Minibinder design against a nuclear transport factor 2 family protein

Target, a nuclear transport factor 2 family protein from Actinomycetota (possibly one domain of it): MTVESTALQDQLDIMRLHHRYAWCLDHRDWSGLAGCFVDDAVVDYGTLGGDLVGAATVADFCRSVLEGLDASQHLIGNTMADVDGDEATATCYFQAQHVFVSDNGANTYLVAGTYTDQLRRVSDGWRIVRRTLTPMWRDGNAGVFAEAAARLAART

Starting binder, 94 residues: MERILEAVRVIIDKGGILVAAFMLHFLLEYLFEKDDEEGRELAKEIKEIVEEKGGIEKLRRQRELYENDEAAKNGSSYQVIVDVLDKLDEIEEQ

Folding the sequences together gives this model.
Amino acid sequence: MTVESTALQDQLDIMRLHHRYAWCLDHRDWSGLAGCFVDDAVVDYGTLGGDLVGAATVADFCRSVLEGLDASQHLIGNTMADVDGDEATATCYFQAQHVFVSDNGANTYLVAGTYTDQLRRVSDGWRIVRRTLTPMWRDGNAGVFAEAAARLAART
Amino acid sequence: MERILEAVRVIIDKGGILVAAFMLHFLLEYLFEKDDEEGRELAKEIKEIVEEKGGIEKLRRQRELYENDEAAKNGSSYQVIVDVLDKLDEIEEQ
């Protein structure tokens, strides 16, 4: 309705994009995850996932790493965004817990860091054009990823 | 211990080289940080499996591909491959 209303909506929409990304990962909604990005997005997950080109590539990689886990939970917070017309930059913190249940109970691996995003307004909202993950700390048993990937591979 | 080794076998056999590299990166980094006898023994067994499955050659081939691509050789995927290969080499050092 007004310029001020559009500006507030942009901030809300960017925060919801961050939350939708995390929701898609943890609920294994891979098409929804790819929909958070423009088709030719560039995502640099650092040493946690490498540099990936293309929304479909990002979704396929995340599926390979996460789908075999018993649970994952990505919490996004501290979103700050600067909107300039149809472009924006944003930063946020994340903490991502990963769980694989073994014979001796649950093993977990927590990853904590930041996302730095370049965003573009498209016809129905905002999309990630470029994302860089900067890890800050981690804790736990990274073996959960190997076990999860092996479980997934064994299903085929 | 046995579960991890079987997971490594399956990933190398059925996974793509990038997924395998990231799983090895996480696992070896964890074991190197623990820096205990059990972790060193597991790391040696992981290396033996990687060698048996031709994983070293696959990782080296991927490293070469990145080194021949101006953009890729400065990327984090390349750095992960380099780090994994370096750690695998270290496992046999005194």

The site on the target includes a strand and loop running from Asp44 to Leu52, a helix bearing Phe61 and Val65, and a stretch from Arg138 into the helix at Ala142 to Ala153. The binder meets it with helices 1, 2 and 5. All structures and binding outcomes here are predicted, not measured. Each design is compared with the parent sequence, meaning the best one so far.

Design 1. Bottom line on K14I, F22Y and E33Q: much poorer predicted binding. Ile14 touches the target's Ala153 just as lysine did. Tyr22 stays against the target's Gly49 and Phe61 but leaves Gly50, and neutral Gln33 gives up the salt bridge to its Arg138. The missing charge pair and a hydroxyl in a largely nonpolar spot are both plausible costs.

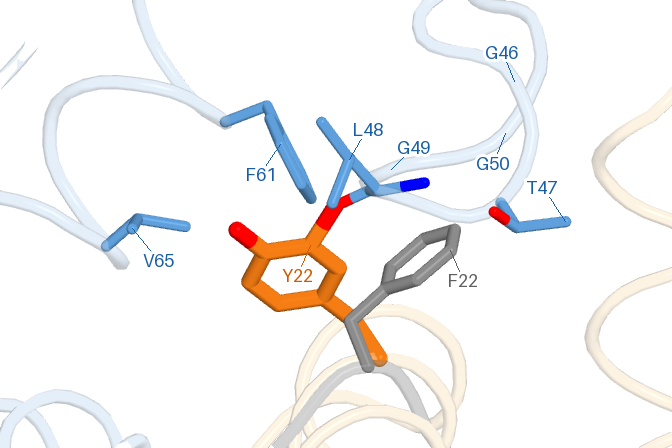
F22Y beside the target's Gly49, Gly50 and Phe61, with the old side chain gray, the new one orange and target residues blue. Here and below, any dashes link polar atoms that lie close in one sampled model; the discussion ignores those that don't recur across predictions.

Design 2. If F22Y and H25N are introduced, binding is expected to weaken sharply. Tyr22 keeps only the target's Phe61, losing Gly49 and Gly50, while the smaller Asn25 no longer reaches its Thr47. Both changes loosen the hold on the same target loop, which may explain the drop.

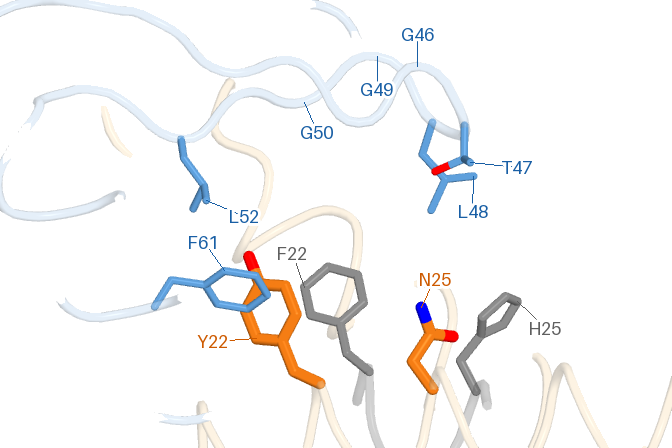
F22Y and H25N near the target's Thr47, Gly49, Gly50 and Phe61.

Design 3. Once R3W and A7R are introduced, the modelled interaction weakens greatly. Trp3 lies against the target's Asn104, Gly143 and Glu147, and Arg7 takes over the salt bridge to Glu147. However, Ala7's contact with the target's Ala146 is gone, as is the packing of the binder's Ile4. The bulkier side chains may keep helix 1 from seating closely.

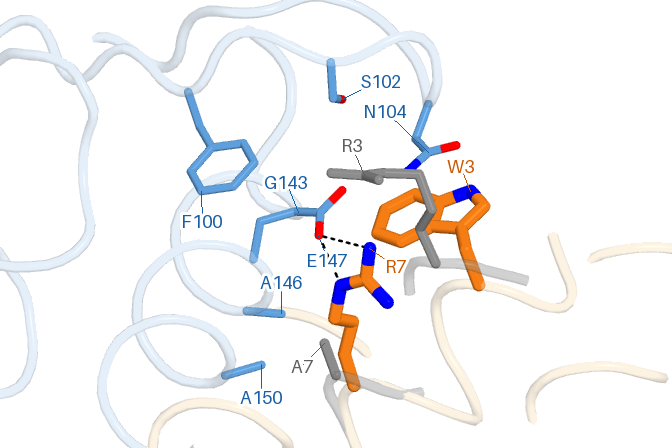
R3W and A7R with the target's Asn104, Gly143, Ala146 and Glu147.

Design 4. The prediction for F26A, E33R and S76V is poorer binding. Ala26 only grazes a surface where phenylalanine rested on the target's Leu48 and Phe145. Arg33 turns attraction to the target's Arg138 into a meeting of like charges. Val76 has no hydroxyl and loses serine's hydrogen bonds to the target's Asp44 and Asp51 backbone. Any of these could contribute.

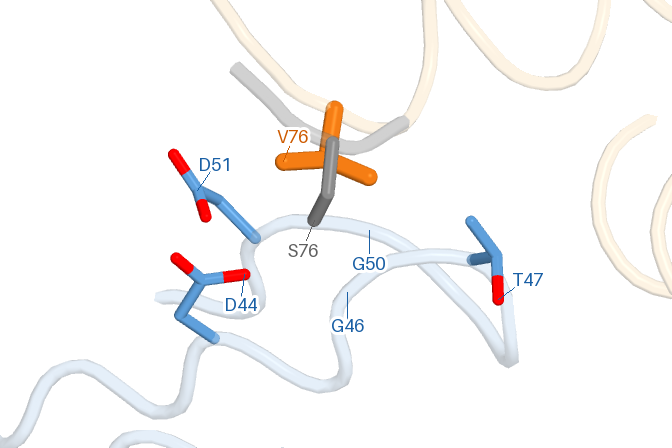
S76V beside the target's Asp44, Gly46 and Asp51.

Design 5. With A7K and Y30K in the binder, binding is predicted to weaken severely. Ala7 sat against the target's Ala146, and Tyr30 covered its Gly140 to Ala142. No reliable bound arrangement emerges, so the lysines' contacts are unknown. As with arginine, a long charged side chain may fit badly at position 7.

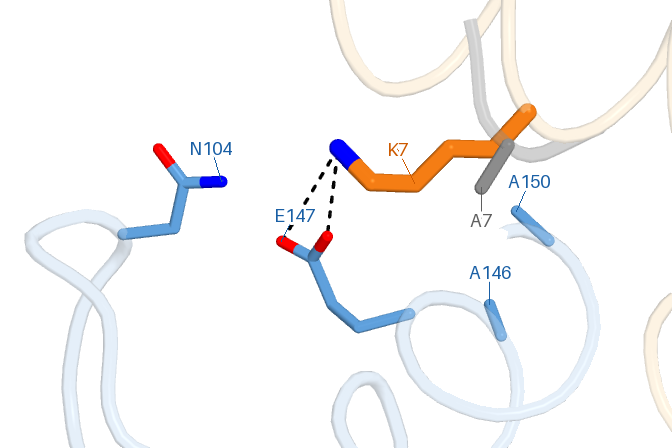
A7K near the target's Ala146, Glu147 and Ala150.

Design 6. Once M23I and Y30Q are introduced, the computed interaction strengthens. Ile23 keeps methionine's contacts with the target's Phe145 and Ala146, though not Val65. Gln30 replaces a ring that simply rested on the target with an amide that hydrogen bonds to the backbone of Gly140 and Ala142, and the binder's Leu27 now reaches Ala142. Exposed backbone suits an amide partner, a possible source of the gain. Both changes enter the parent sequence.

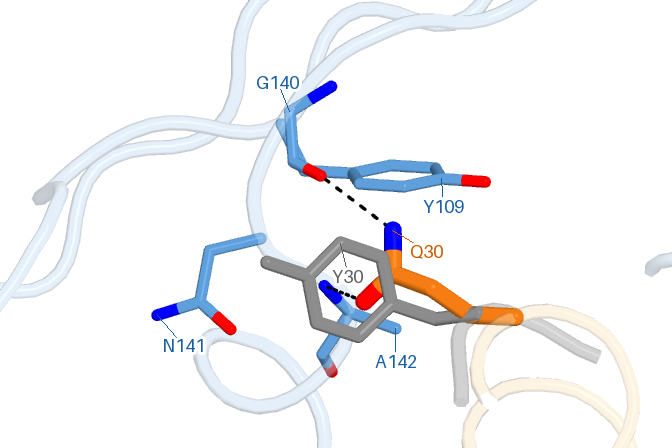
Y30Q with the target's Gly140, Asn141 and Ala142.

Design 7. Bottom line on I4Y and S76K: far weaker predicted binding. Tyr4 retains isoleucine's contacts and adds a hydrogen bond to the target's Asn141. Lys76 keeps a backbone hydrogen bond to the target's Asp51 but loses the bond to Asp44, and forms no salt bridge with either. Short serine probably fits this glycine-rich stretch better, though the tyrosine may also carry a cost.

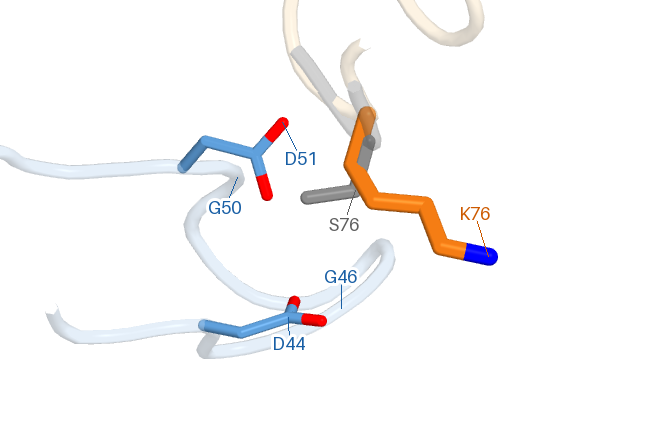
S76K among the target's Asp44, Gly46, Gly50 and Asp51.

Design 8. If L18Q, A71Q and V80L are introduced, binding is expected to improve. Leu18 had no lasting contact, whereas Gln18 hydrogen bonds to the backbone of the target's Gly49 and lies against Leu52 and Phe61. Leu80 extends valine's reach from the target's Thr47 to Gly49, while position 71 stays off the interface. The binder's Phe22 also trades the target's Gly49 and Gly50 for Leu48, Val65 and Phe145, which suggests better nonpolar burial. All three changes are carried forward.

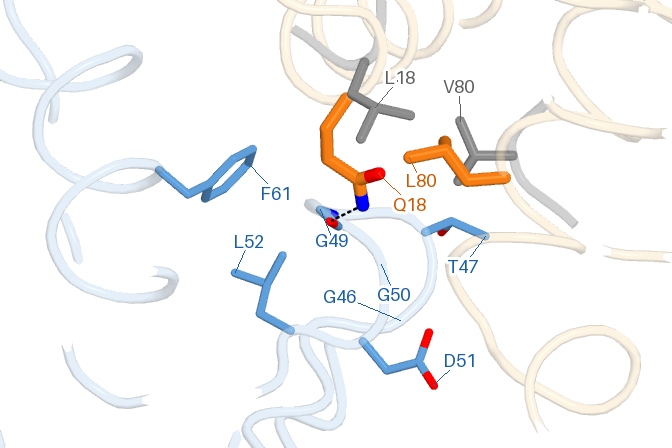
L18Q and V80L around the target's Thr47, Gly49, Leu52 and Phe61.

Design 9. Once L27Y, E29N and S76E are introduced, the modelled interaction becomes much weaker. In the parent sequence, Leu27 touches the target's Ala142 and Ala146, Glu29 pairs with its Arg138, and Ser76 bonds to its Asp44 and Asp51. The new design has no dependable placement, so contacts cannot settle the cause. A glutamate beside those aspartates would likely be repelled.

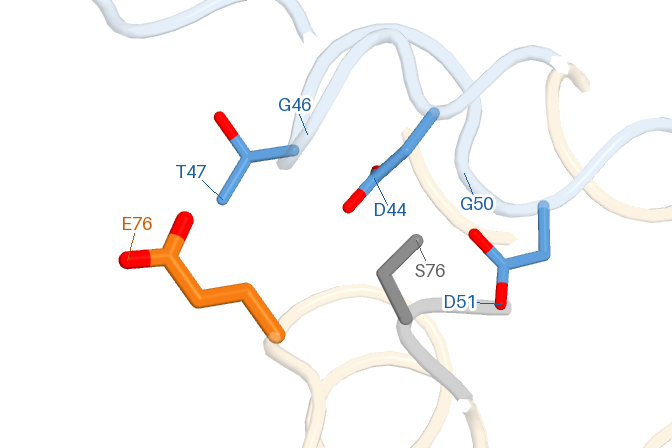
S76E near the target's Asp44 and Asp51.

Design 10. The prediction for G15Y, H25Y and F26Q is improved binding. Where glycine offered no contact, Tyr15 spans the target's Ser64, Ala149 and Ala153 and hydrogen bonds to the Ala149 backbone. Tyr25 rests on the target's Thr47 as histidine did. Gln26 gives up broad packing on the target's Leu48, Tyr109, Ala142 and Phe145 for a hydrogen bond to the Thr47 backbone. The added ring and backbone bonds may outweigh that loss. This becomes the parent sequence.

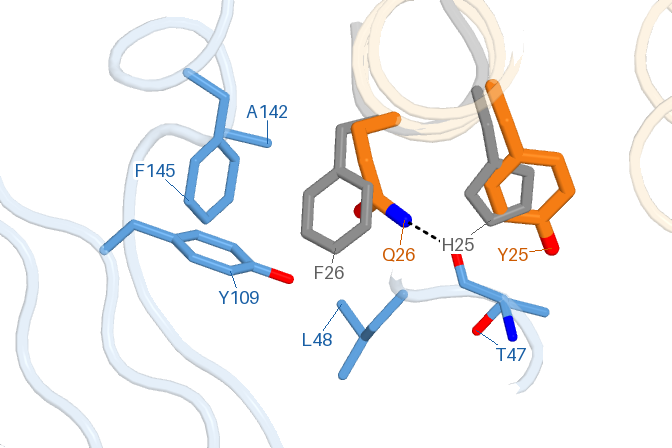
F26Q and H25Y with the target's Thr47, Leu48 and Phe145.

Design 11. If A72F and S77A are introduced, predicted binding stays about the same. Phe72 gains contact with the target's Asp51 and Val53. Ala77 loses serine's side-chain bonding to Asp51 but keeps the backbone hydrogen bond, and the binder's Gln18 slips off the target's Leu52 and Phe61. Gains and losses may cancel, or all may be minor. Neither change is kept.

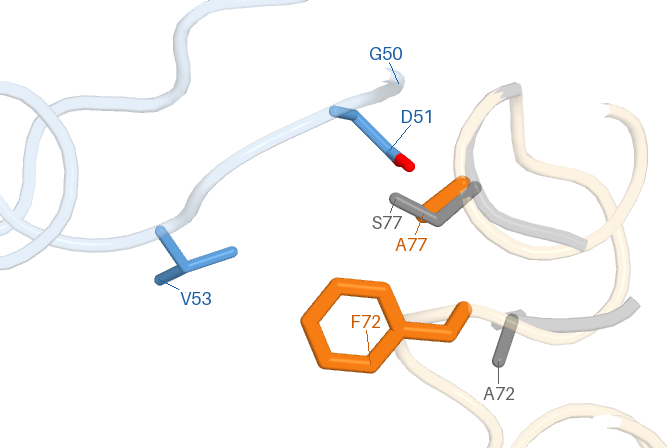
S77A and A72F beside the target's Gly50, Asp51 and Val53.

Design 12. Once R3P, I4L and S77A are introduced, the computed interaction persists essentially unaltered. Pro3 touches the target's Asn104 in place of arginine's salt bridge to Glu147. Leu4 also leaves Glu147 and only brushes the target, while Ala77 again keeps its backbone bond to the target's Asp51. That salt bridge and the Ser77 hydroxyl therefore look dispensable. The parent sequence stands.

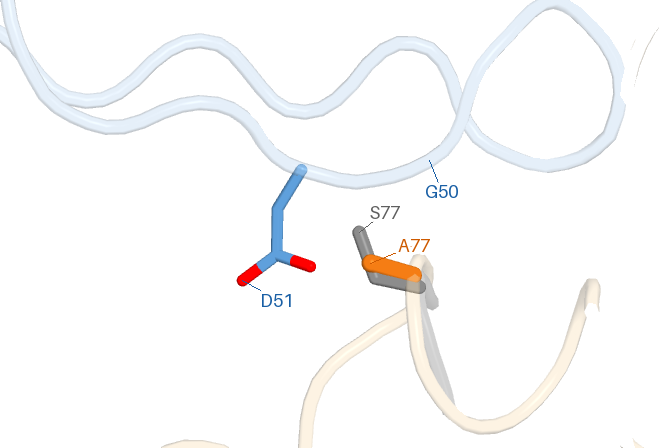
S77A with the target's Gly50 and Asp51.

Design 13. Bottom line on F22Y, I23K and L27N: a large fall in predicted binding. In the parent sequence, Phe22 sits among the target's Leu48, Phe61, Val65 and Phe145, Ile23 covers its Phe145 and Ala146, and Leu27 makes only glancing contact. No trustworthy complex emerges after the changes. A hydroxyl and a charge are probably costly to bury in this nonpolar patch.

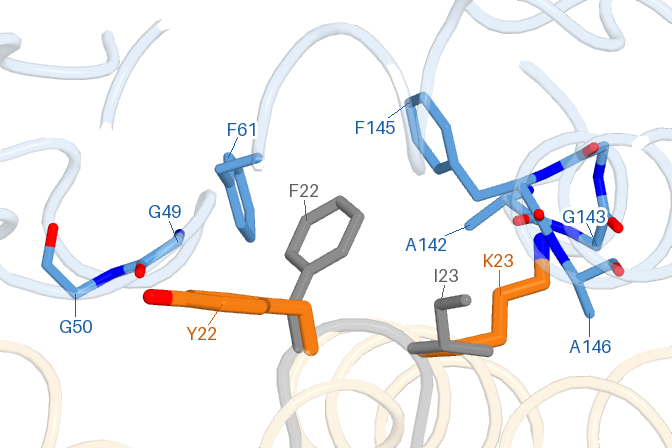
F22Y and I23K laid onto the parent sequence's pose, near the target's Phe61, Phe145 and Ala146.

Design 14. With V19T, F22I and I23V in the binder, binding is expected to weaken greatly. Thr19 loses valine's contacts with the target's Phe61 and Ser64. Ile22 still touches the target's Gly49 and Phe61 but not Leu48, Val65 or Phe145, and Val23 keeps only Ala146. Positions 22 and 23 remain nonpolar, so size and shape seem to matter as well.

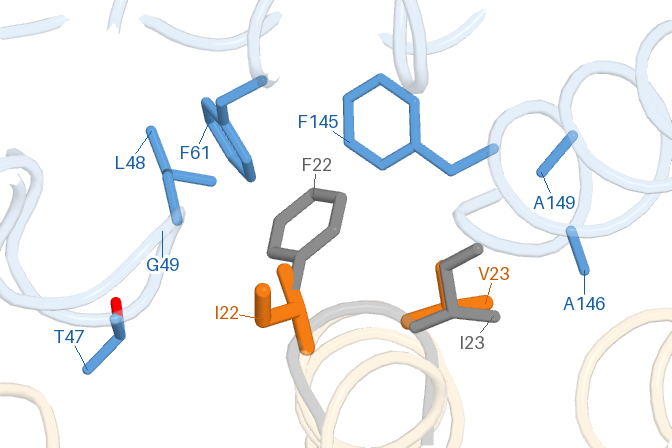
F22I and I23V with the target's Leu48, Phe61, Phe145 and Ala146.

Design 15. Once I4L and A72F are introduced, the modelled interaction is little changed. Leu4 trades contact with the target's Glu147 for light touches on Gly143 and Ala146, and Phe72 again reaches its Asp51 and Val53. Both appear to be peripheral, and neither is kept.

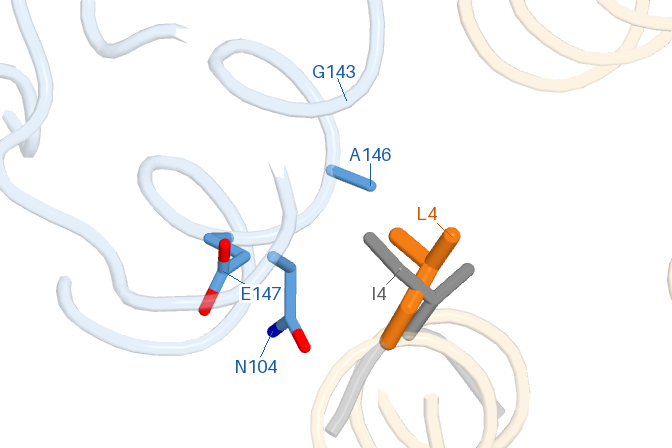
I4L near the target's Gly143, Ala146 and Glu147.

Design 10 is the best overall, with a confidently modelled interface and far better predicted binding than the start. It carries G15Y, L18Q, M23I, H25Y, F26Q, Y30Q, A71Q and V80L.

Final binder: MERILEAVRVIIDKYGIQVAAFILYQLLEQLFEKDDEEGRELAKEIKEIVEEKGGIEKLRRQRELYENDEQAKNGSSYQLIVDVLDKLDEIEEQ

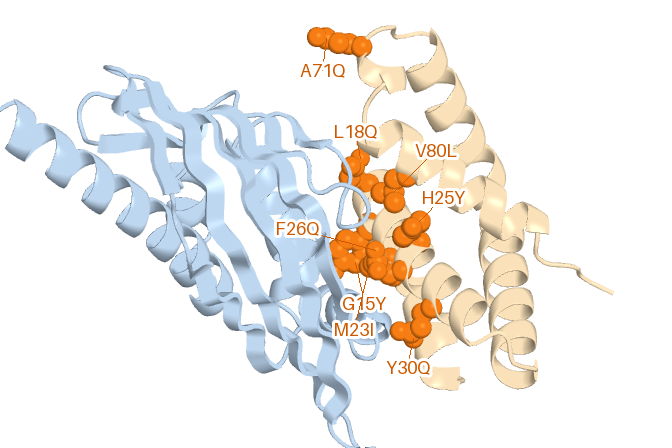
The final complex, with the target pale blue, the binder pale orange and side chains that differ from the start as orange spheres.

Because changes always come in groups, preferences at single positions are inferences. The predictions favor a well-filled nonpolar center, with the binder's Val19, Phe22 and Ile23 covering the target's Leu48, Phe61, Val65, Phe145 and Ala146. Around it they favor neutral side chains that bond to target backbone: Tyr15 to Ala149, Gln18 to Gly49, Gln26 to Thr47 and Gln30 to Ala142. They also favor keeping the binder's small Ala7 against the target's Ala146, a ring at position 25 over its Thr47, Glu33 opposite its Arg138, and Ser76 by its Asp44 and Asp51.

The predictions disfavor tyrosine or isoleucine at binder position 22, lysine or valine at 23, long basic residues at 7, loss of the acid at 33, and valine, lysine or glutamate at 76. Proline at 3, leucine at 4, phenylalanine at 72 and alanine at 77 appear tolerated, but bring no predicted gain.